User: The target is a ketosteroid isomerase-related protein from Nitratireductor: MSQLETRSLVERFLTALNAADWDAATTLVAEDAAIDLPGEERVIGADKLHWYLGQTGRQYRFHVSDLEILVSESGVRAAAEFTLTRNYVDSSDLPEQIRGQSVALQGAIMFEVDDGKITRMTRYERPAE
My starting design is a 63-residue minibinder: SIKELYEQAKKDWHDDIKEIVEEHKEAGDNSKEAQNELNERIQQAMSKYRRALQKIDELEAQQ

Here is the predicted structure of the unmutated complex.
């Protein structure tokens, strides 16, 4: 893939996540992709990621902002850096102690891509300063 | 039943969060470090809950 194609793929993926469009986001992910998220067991494939995103969306909305994308010379690797905001849903389904709270984090995702799909994704995060 | 398993997982999650928040309040520490630790513990409890839900979903799919 070219550098421009890889940048476009990463941008489309993060845009779909911001829109809570899990179908659009996971269409961009390989069926056997390896996905590592902070504090989670490894997720394998687009279908499992779709389930994870659906479950997460019942607990909080997240929003990626201040986006910076870096693409390797070959175009097969990329990194995104961003601010991640989590807004817990104000619902009786959530524990009372966290309803409606917001948390800001600094995040990064490392990507590998092949044939127009994300094949590997590793997310890192830390508290915002 | 499958419904009972979901209800128990939700209850366990609510109990975990309640305990985490109570321990934070009892410590009386309003530093940034203590708030960050609280947020990390909450996220860990949510991850545990999601893993429990995934396991119950897999069990239901086998029926």
């Amino acid at each position: 893939m070219s550098q421009l194609e890889t940048r476009s793929l990463v941008e489309r993926f993060l845009t779909a996540l911001n829109a809570a469009d899990w179908d659009a986001a996971t269409t961009l992910v390989a069926e056997d992709a390896a996905i590592d998220l902070p504090g989670e067991e490894r997720v394998i494939g687009a279908d499992k990621l779709h389930w994870y995103l659906g479950q997460t969306g019942r607990q909080y909305r997240f929003h990626v902002s201040d986006l910076e994308i870096l693409v390797s010379e070959s175009g097969v690797r990329a990194a995104a850096e961003f601010t991640l905001t989590r807004n817990y849903v104000d619902s009786s389904d959530l524990p009372e102690q966290i309803r409606g709270q917001s948390v800001a984090l600094q995040g990064a995702i490392m990507f590998e891509v092949d044939d127009g799909k994300i094949t590997r994704m590793t997310r890192y995060e830390r508290p915002a300063e | 039943s499958i419904k009972e398993l979901y209800e128990q997982a939700k209850k366990d999650w609510h109990d975990d969060i309640k305990e985490i928040v109570e321990e934070h309040k009892e410590a009386g520490d309003n530093s940034k470090e203590a708030q960050n630790e609280l947020n990390e513990r909450i996220q860990q409890a949510m991850s545990k809950y999601r893993r429990a839900l995934q396991k119950i979903d897999e069990l239901e799919a086998q029926q």
Where does it sit?

Reply: Its first helix lies against the target loop around Asp93, Leu94 and Pro95. Its second runs along the target helix bearing Trp51 and Gln59 and reaches the loop at Glu40. All structures and effects on binding here come from computation, not experiment. Each variant is compared with the incumbent, the best design so far.

User: Binder Lys10 forms a salt bridge with target Asp93, and binder Asp57 hydrogen-bonds to target Trp51. Is binding lost with Lys10→Glu/Asp57→Thr?

Reply: Yes, predicted binding declines. Glu10 has no steady partner, and Thr57 only grazes Trp51. Placing an acid near Asp93 probably hurts, though either substitution could be responsible.

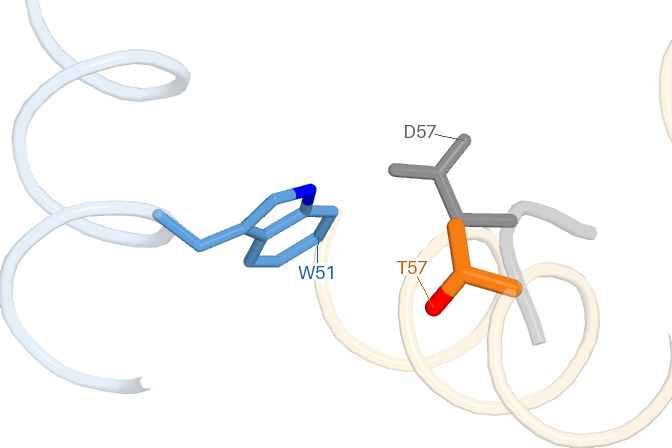
Asp57→Thr beside target Trp51, with the old side chain gray, the new one orange and target residues blue. These views use one predicted model apiece and draw its polar contacts as dashes; the text counts only contacts that most of the models share.

User: Would Trp13→Leu/Glu19→Gln leave binding unaffected? Trp13 rests on target Gln59, Leu94 and Pro95, while Glu19 has no steady contact.

Reply: No, predicted binding drops. Leu13 reaches only Pro95, Gln19 stays uninvolved, and binder Met46 loses target Tyr60. Leucine may be too small to cover this patch.

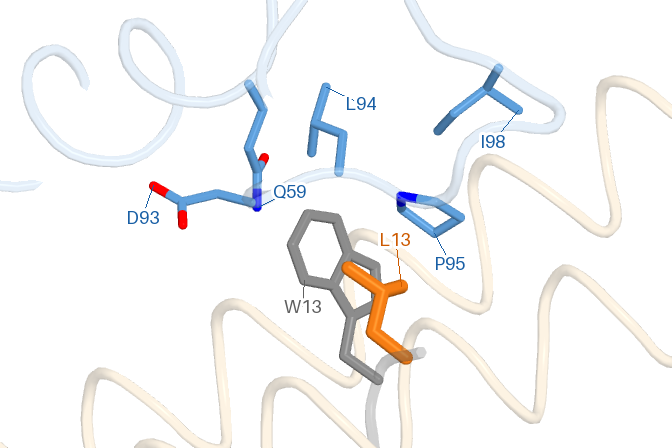
Trp13→Leu with target Gln59, Leu94 and Pro95.

User: Should His14→Gln/Val21→Arg/Glu40→Asp/Arg50→His bind worse than the incumbent? His14 meets the target's Asp93 loop, Val21 touches Gln97, and the binder's Glu40 is free. Arg50 pairs with the target's Glu40 and contacts Tyr52, Gln55 and Gln59.

Reply: Yes, far worse in the prediction, with no reliable placement on the target. Shorter, mostly neutral histidine is unlikely to sustain arginine's network, but the other substitutions may contribute.

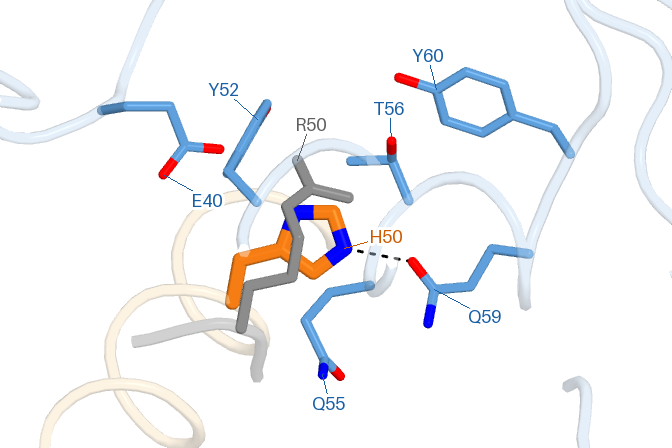
Arg50→His with target Glu40, Tyr52, Gln55 and Gln59.

User: Lys18 skims target Gln97, and Ile42 sits against target Ile98. Does Lys18→Gln/Ile42→Leu cost binding?

Reply: Yes, modelled binding weakens. Both new residues keep those contacts, but binder Met46 loses Tyr60 and binder Arg50 loses its hydrogen bond to Gln59. Leucine's different branching may shift the helix.

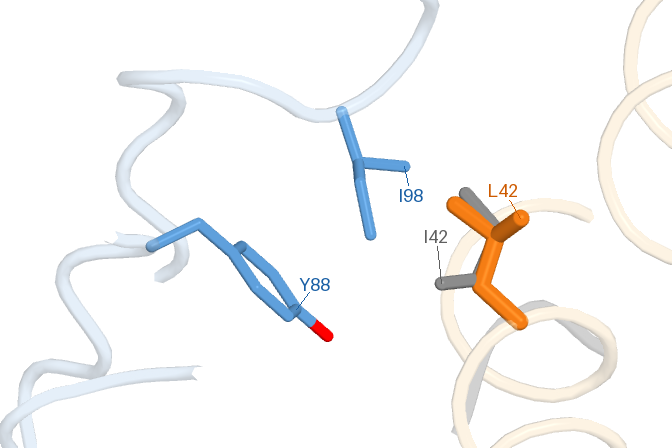
Ile42→Leu with target Tyr88 and Ile98.

User: Leu53 leans on target Trp51. Is binding indifferent to Leu53→Val?

Reply: Yes, it is predicted to be essentially unaffected. Val53 leaves Trp51 and just brushes target Gln55. Binder Asp57 also loses packing on Trp51, while binder Arg50 gains some on Gln59, perhaps compensating. Leu53 stays.

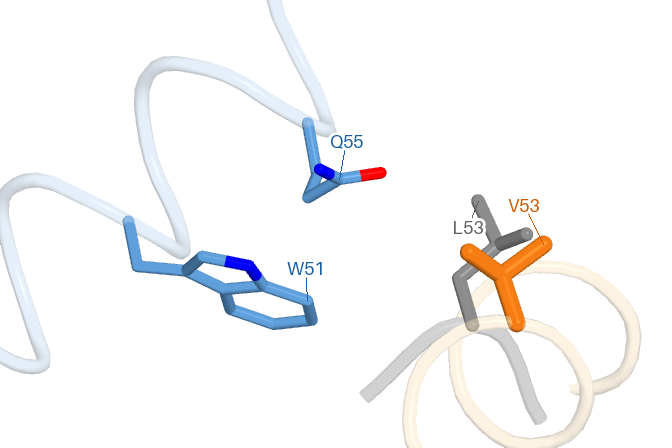
Leu53→Val with target Trp51 and Gln55.

User: Tyr49 hardly touches target Gln59. Should Tyr49→Ile bind worse than the incumbent?

Reply: Yes, it is expected to bind far worse, and no trustworthy complex emerges. So faint a contact doesn't explain that. The ring may instead brace the binder's helices against each other.

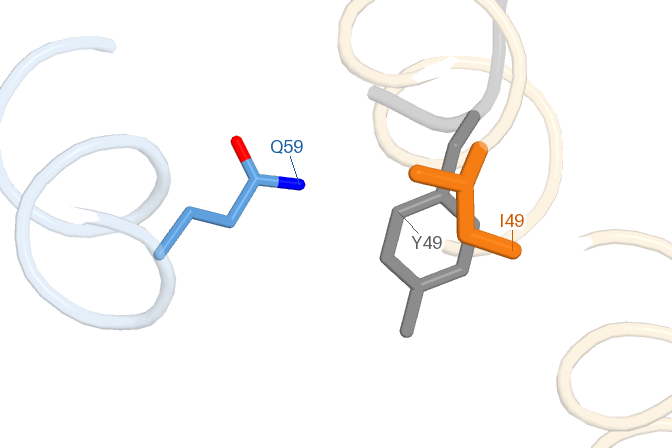
Tyr49→Ile beside target Gln59.

User: His14 hydrogen-bonds to the backbone of target Asp93 and lies on Leu94 and Pro95. Is binding lost with His14→Phe?

Reply: No, predicted binding improves. Phe14 gives up the hydrogen bond but packs against all three residues, suggesting that this loop rewards a nonpolar ring more than a polar link. This variant becomes the incumbent.

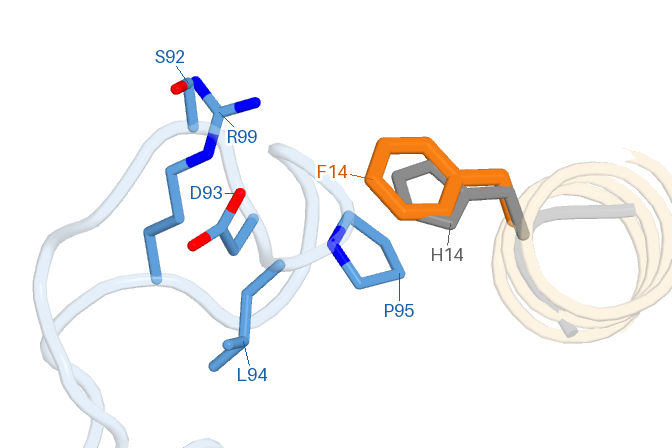
His14→Phe with target Asp93, Leu94 and Pro95.

User: In that design, Lys32 forms a salt bridge with target Glu129 and bonds to Ala128's backbone. Would Lys32→Ile leave binding unchanged?

Reply: Yes, computed binding is about the same, so Lys32 remains. Ile32 merely grazes Ala128, and binder Asp57 loses packing on Trp51. An exposed charge pair at the target chain's end probably adds little.

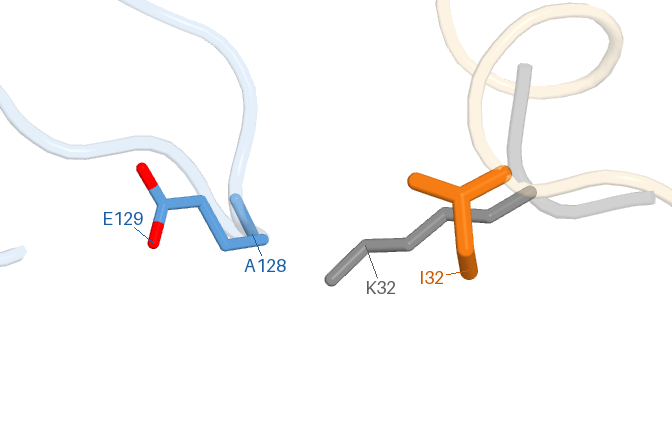
Lys32→Ile with target Ala128 and Glu129.

User: Gln43 hydrogen-bonds to target Arg86, and Gln54 touches target Trp51. Should Gln43→Tyr/Gln54→Tyr bind worse?

Reply: No, it should bind better by prediction, and both substitutions carry forward. Tyr43 packs against target Pro38 and Arg86, hydrogen-bonding to Pro38's backbone and Arg123. Tyr54 covers target Lys48 as well as Trp51, although binder Asp57 loses its hydrogen bond. The rings likely bury more surface, but their shares can't be separated.

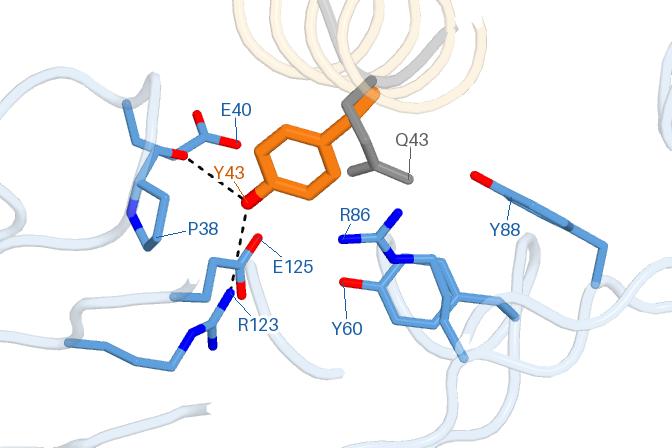
Gln43→Tyr with target Pro38, Arg86 and Arg123.

User: Does binding suffer with Trp13→Phe/Lys32→His/Met46→Leu/Glu58→Met? Trp13 covers target Gln59, Leu94 and Pro95, and Lys32 now only skims Glu129. Met46 contacts Gln59, Tyr60 and Tyr88, while Glu58 has no partner.

Reply: No, the prediction shows a gain, making this the incumbent. Phe13 keeps Leu94 and Pro95, His32 hydrogen-bonds to Glu129, Leu46 keeps Gln59 and Tyr88, and Met58 stays free. Binder Arg50 and Asp57 gain hydrogen bonds to target Tyr52 and Trp51, respectively. Trimmer side chains may let the helices settle better, though no single substitution can be credited.

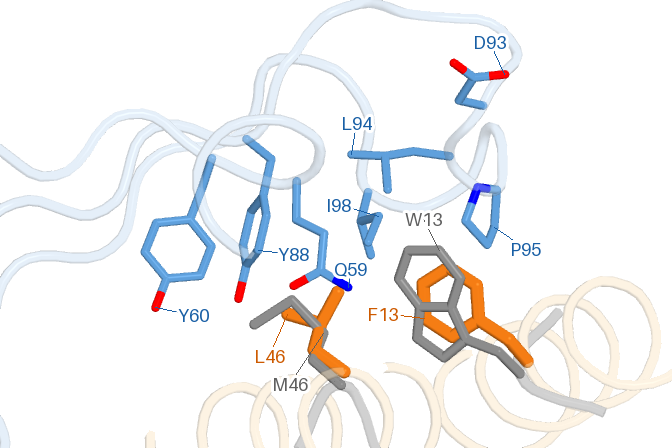
Trp13→Phe/Met46→Leu with target Gln59, Tyr88, Leu94 and Pro95.

User: His32 bonds to target Glu129, and Tyr43 spans target Pro38 and Arg86. Is it true that His32→Lys/Tyr43→Glu makes no difference?

Reply: Yes, modelled binding holds about level, and the incumbent stands. Lys32 bonds to Glu129's backbone, while Glu43 forms a salt bridge with Arg86. That charge pair plausibly makes up for the missing ring.

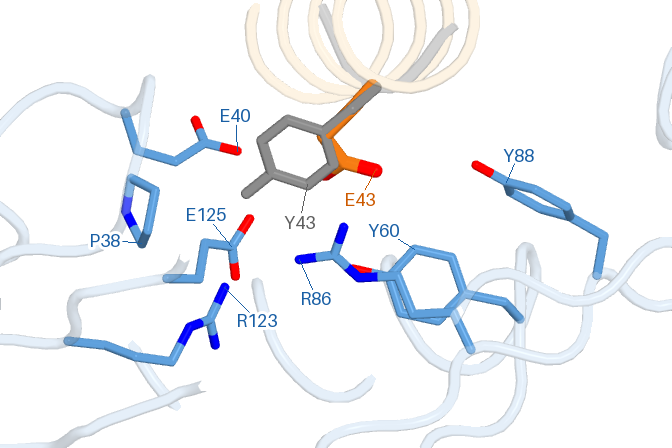
Tyr43→Glu with target Pro38 and Arg86.

User: Should Lys18→Arg/Ile42→Leu/Arg50→His/Tyr54→Phe fall below the incumbent? Lys18 skims target Gln97, Ile42 meets Ile98, Arg50 links Glu40 to the target helix, and Tyr54 covers Lys48 and Trp51.

Reply: Yes, predicted binding is far weaker, without a dependable binding arrangement. Histidine at 50 is again a suspect, but Leu42 also appeared in an earlier decline, so the cause isn't isolated.

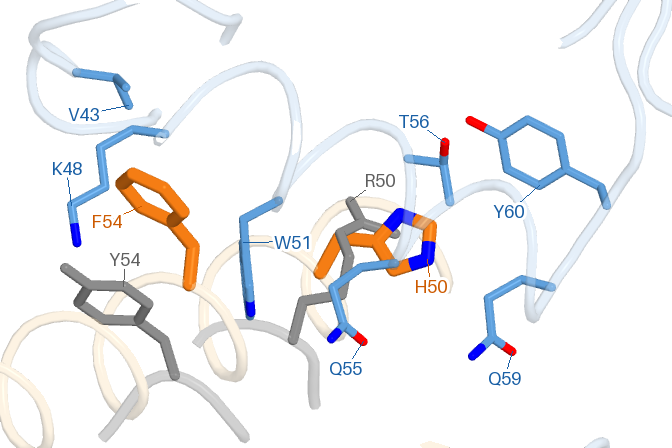
Arg50→His/Tyr54→Phe with target Lys48, Trp51, Gln55 and Gln59.

User: Is binding lost with Phe14→Met/Ser47→His/Arg51→His/Tyr54→Leu? Phe14 lies on the target's Asp93 loop, Ser47 bonds to its Glu40, binder Arg51 grazes Gly39 and Glu40, and Tyr54 covers Lys48 and Trp51.

Reply: Yes, computed binding falls sharply. Met14 loses Asp93, Leu54 loses Lys48, and His51 has no steady contact. His47 keeps the Glu40 bond, but binder Tyr43 trades Pro38 for Arg123. Removing both aromatic rings probably thins the packing.

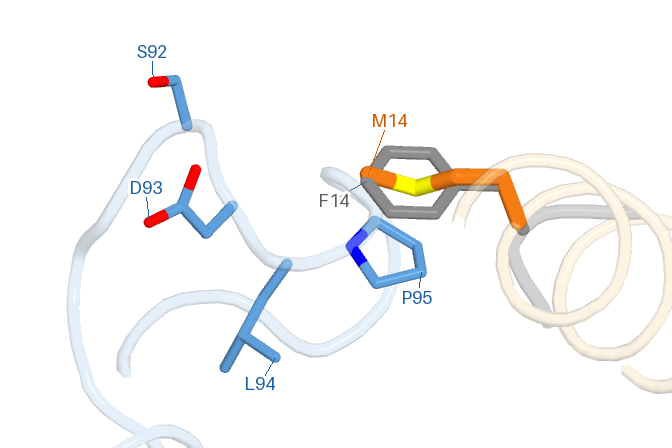
Phe14→Met with target Asp93, Leu94 and Pro95.

User: Would Tyr43→Trp/Tyr54→Trp preserve binding? The tyrosines sit on target Pro38 and Arg86, and on Lys48 and Trp51, respectively.

Reply: No, binding is expected to drop. Trp43 keeps the Pro38 backbone bond and packs on Tyr60 and Arg86, while Trp54 keeps both partners. However, binder Arg50 loses its Tyr52 bond and its packing on Gln55 and Gln59. The extra bulk may displace it.

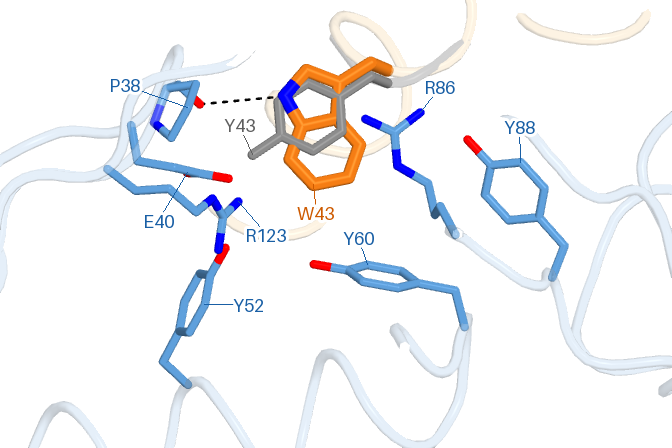
Tyr43→Trp with target Pro38, Tyr60 and Arg86.

User: Should His32→Lys/Tyr43→Ala/Leu46→Met/Tyr54→Gln bind worse? The current residues contact, in order, target Glu129, Pro38 and Arg86, Gln59 and Tyr88, and Lys48 and Trp51.

Reply: Yes, much worse in the model. Lys32 pairs with Glu129 and Met46 keeps leucine's partners, but Ala43 scarcely reaches Arg86 and Gln54 retains only Trp51. Binder Arg50 also loses Tyr52. Losing both tyrosines with no replacement at Arg86 is the likeliest cause.

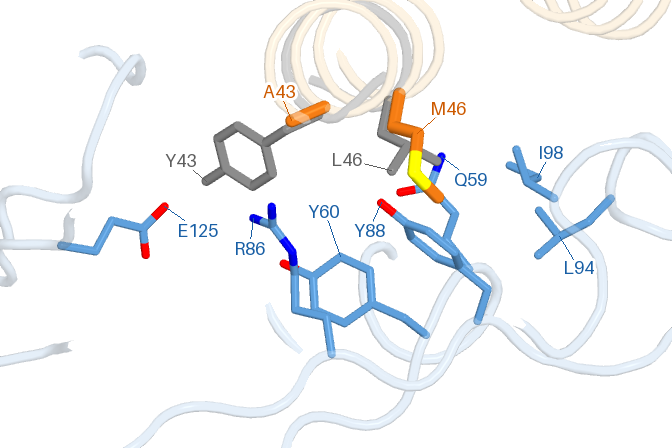
Leu46→Met/Tyr43→Ala with target Gln59, Arg86 and Tyr88.

User: Does Lys10→Phe/Phe14→Ile/Tyr43→Glu/Tyr54→Glu weaken binding? Lys10 and Phe14 hold the target's Asp93 loop, Tyr43 meets Pro38 and Arg86, and Tyr54 meets Lys48 and Trp51.

Reply: Yes, the predicted loss is large, and the binder's position becomes uncertain. Glu43 was tolerated earlier, so suspicion falls mainly on the other substitutions, which remove a salt bridge and two rings.

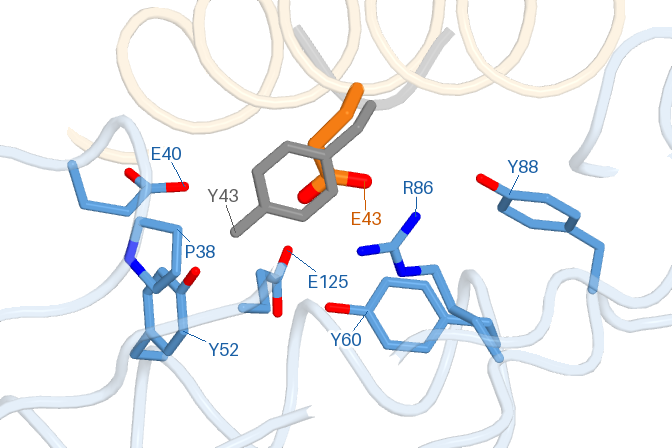
Tyr43→Glu near target Pro38 and Arg86, with the variant superimposed on the earlier design's pose.

User: Val21 touches target Gln97, and His32 bonds to target Glu129. Would binding be unaffected by Val21→Tyr/His32→Lys?

Reply: Yes, the prediction is essentially unchanged, so neither is kept. Tyr21 packs on target Gln97 and Ile98 and hydrogen-bonds to Gln97's backbone and Gln101. Lys32 rests on Glu129. The added contacts bring no clear gain, perhaps because exposed polar groups bond just as well to water.

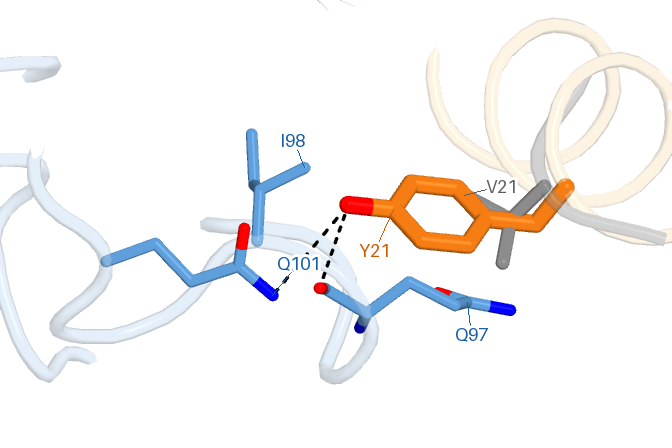
Val21→Tyr with target Gln97, Ile98 and Gln101.

User: Binder Arg51 grazes target Gly39 and Glu40, while Tyr54 covers target Lys48 and Trp51. Should Arg51→Lys/Tyr54→Gln trail the incumbent?

Reply: Yes, its modelled binding is worse. Lys51 behaves much like arginine, but Gln54 loses Lys48, binder Arg50 loses Tyr52, and binder Tyr43 shifts its packing from Pro38 to Tyr60. The missing ring at 54 seems the likelier cause.

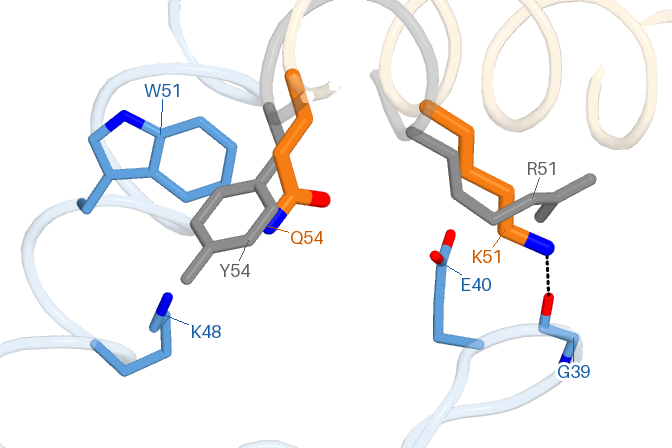
Arg51→Lys/Tyr54→Gln with target Gly39, Glu40, Lys48 and Trp51.

User: Ile42 rests on target Ile98, and Ser47 bonds to target Glu40. Is binding lost with Ile42→Met/Ser47→Thr?

Reply: Yes, predicted binding declines. Met42 keeps Ile98, while Thr47 packs on target Gly39 and Glu40 and bonds to Gly39's backbone instead. Binder Tyr43 loses Pro38 and binder Leu46 loses Tyr88, both gaining Tyr60. Threonine's methyl may crowd the loop, or methionine may shift the helix.

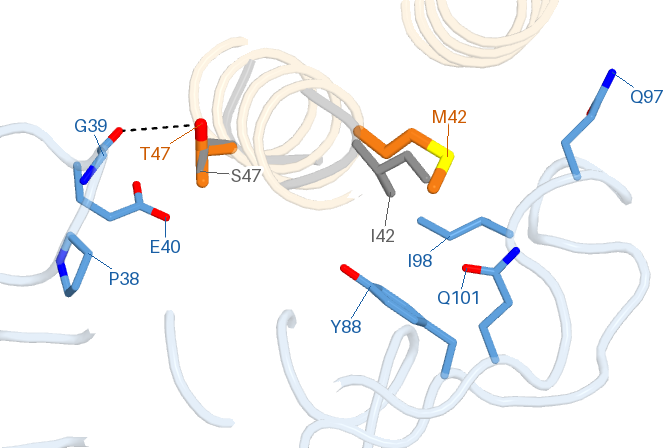
Ile42→Met/Ser47→Thr with target Gly39, Glu40 and Ile98.

User: Which design is best overall, and what does this target want?

Reply: The best carries Trp13→Phe/His14→Phe/Lys32→His/Gln43→Tyr/Met46→Leu/Gln54→Tyr/Glu58→Met. It is predicted to bind far better than the start, with a confidently modelled interface: SIKELYEQAKKDFFDDIKEIVEEHKEAGDNSHEAQNELNERIYQALSKYRRALYKIDMLEAQQ

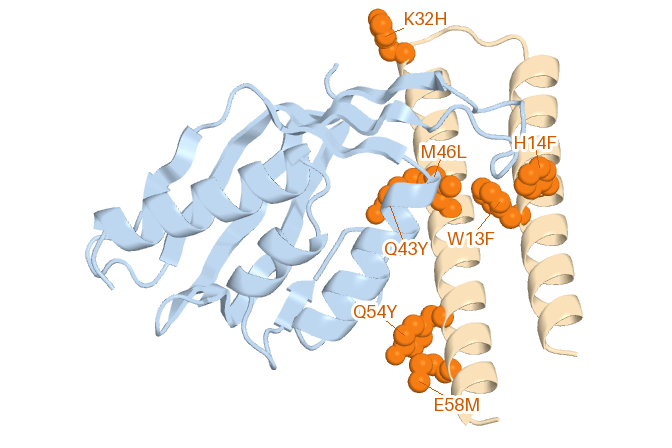
The final complex, with the target pale blue, the binder pale orange and side chains that differ from the start as orange spheres.

On the binder's first helix, the predictions favor phenylalanines at 13 and 14 over target Leu94 and Pro95, with Lys10 facing Asp93. Phe14 is the only gain traced to a single substitution.

On the second helix, they favor Arg50 linking target Glu40 to Tyr52 and Gln59, beside a small, polar Ser47. Nonpolar Ile42 suits target Ile98, and Leu46 suits Gln59 and Tyr88. Position 43 needs to engage target Arg86, with tyrosine or apparently glutamate. Tyr54 suits target Lys48 and Trp51, with Asp57 also bonding to Trp51. Binder positions 21, 32 and 53 show some tolerance.

The predictions argue against replacing Tyr49 with isoleucine, despite its faint contact. They also disfavor histidine at 50, an acid at 10, giving up the rings at 13, 14 or 54, and tryptophans at both 43 and 54, though those cautions come from combined substitutions.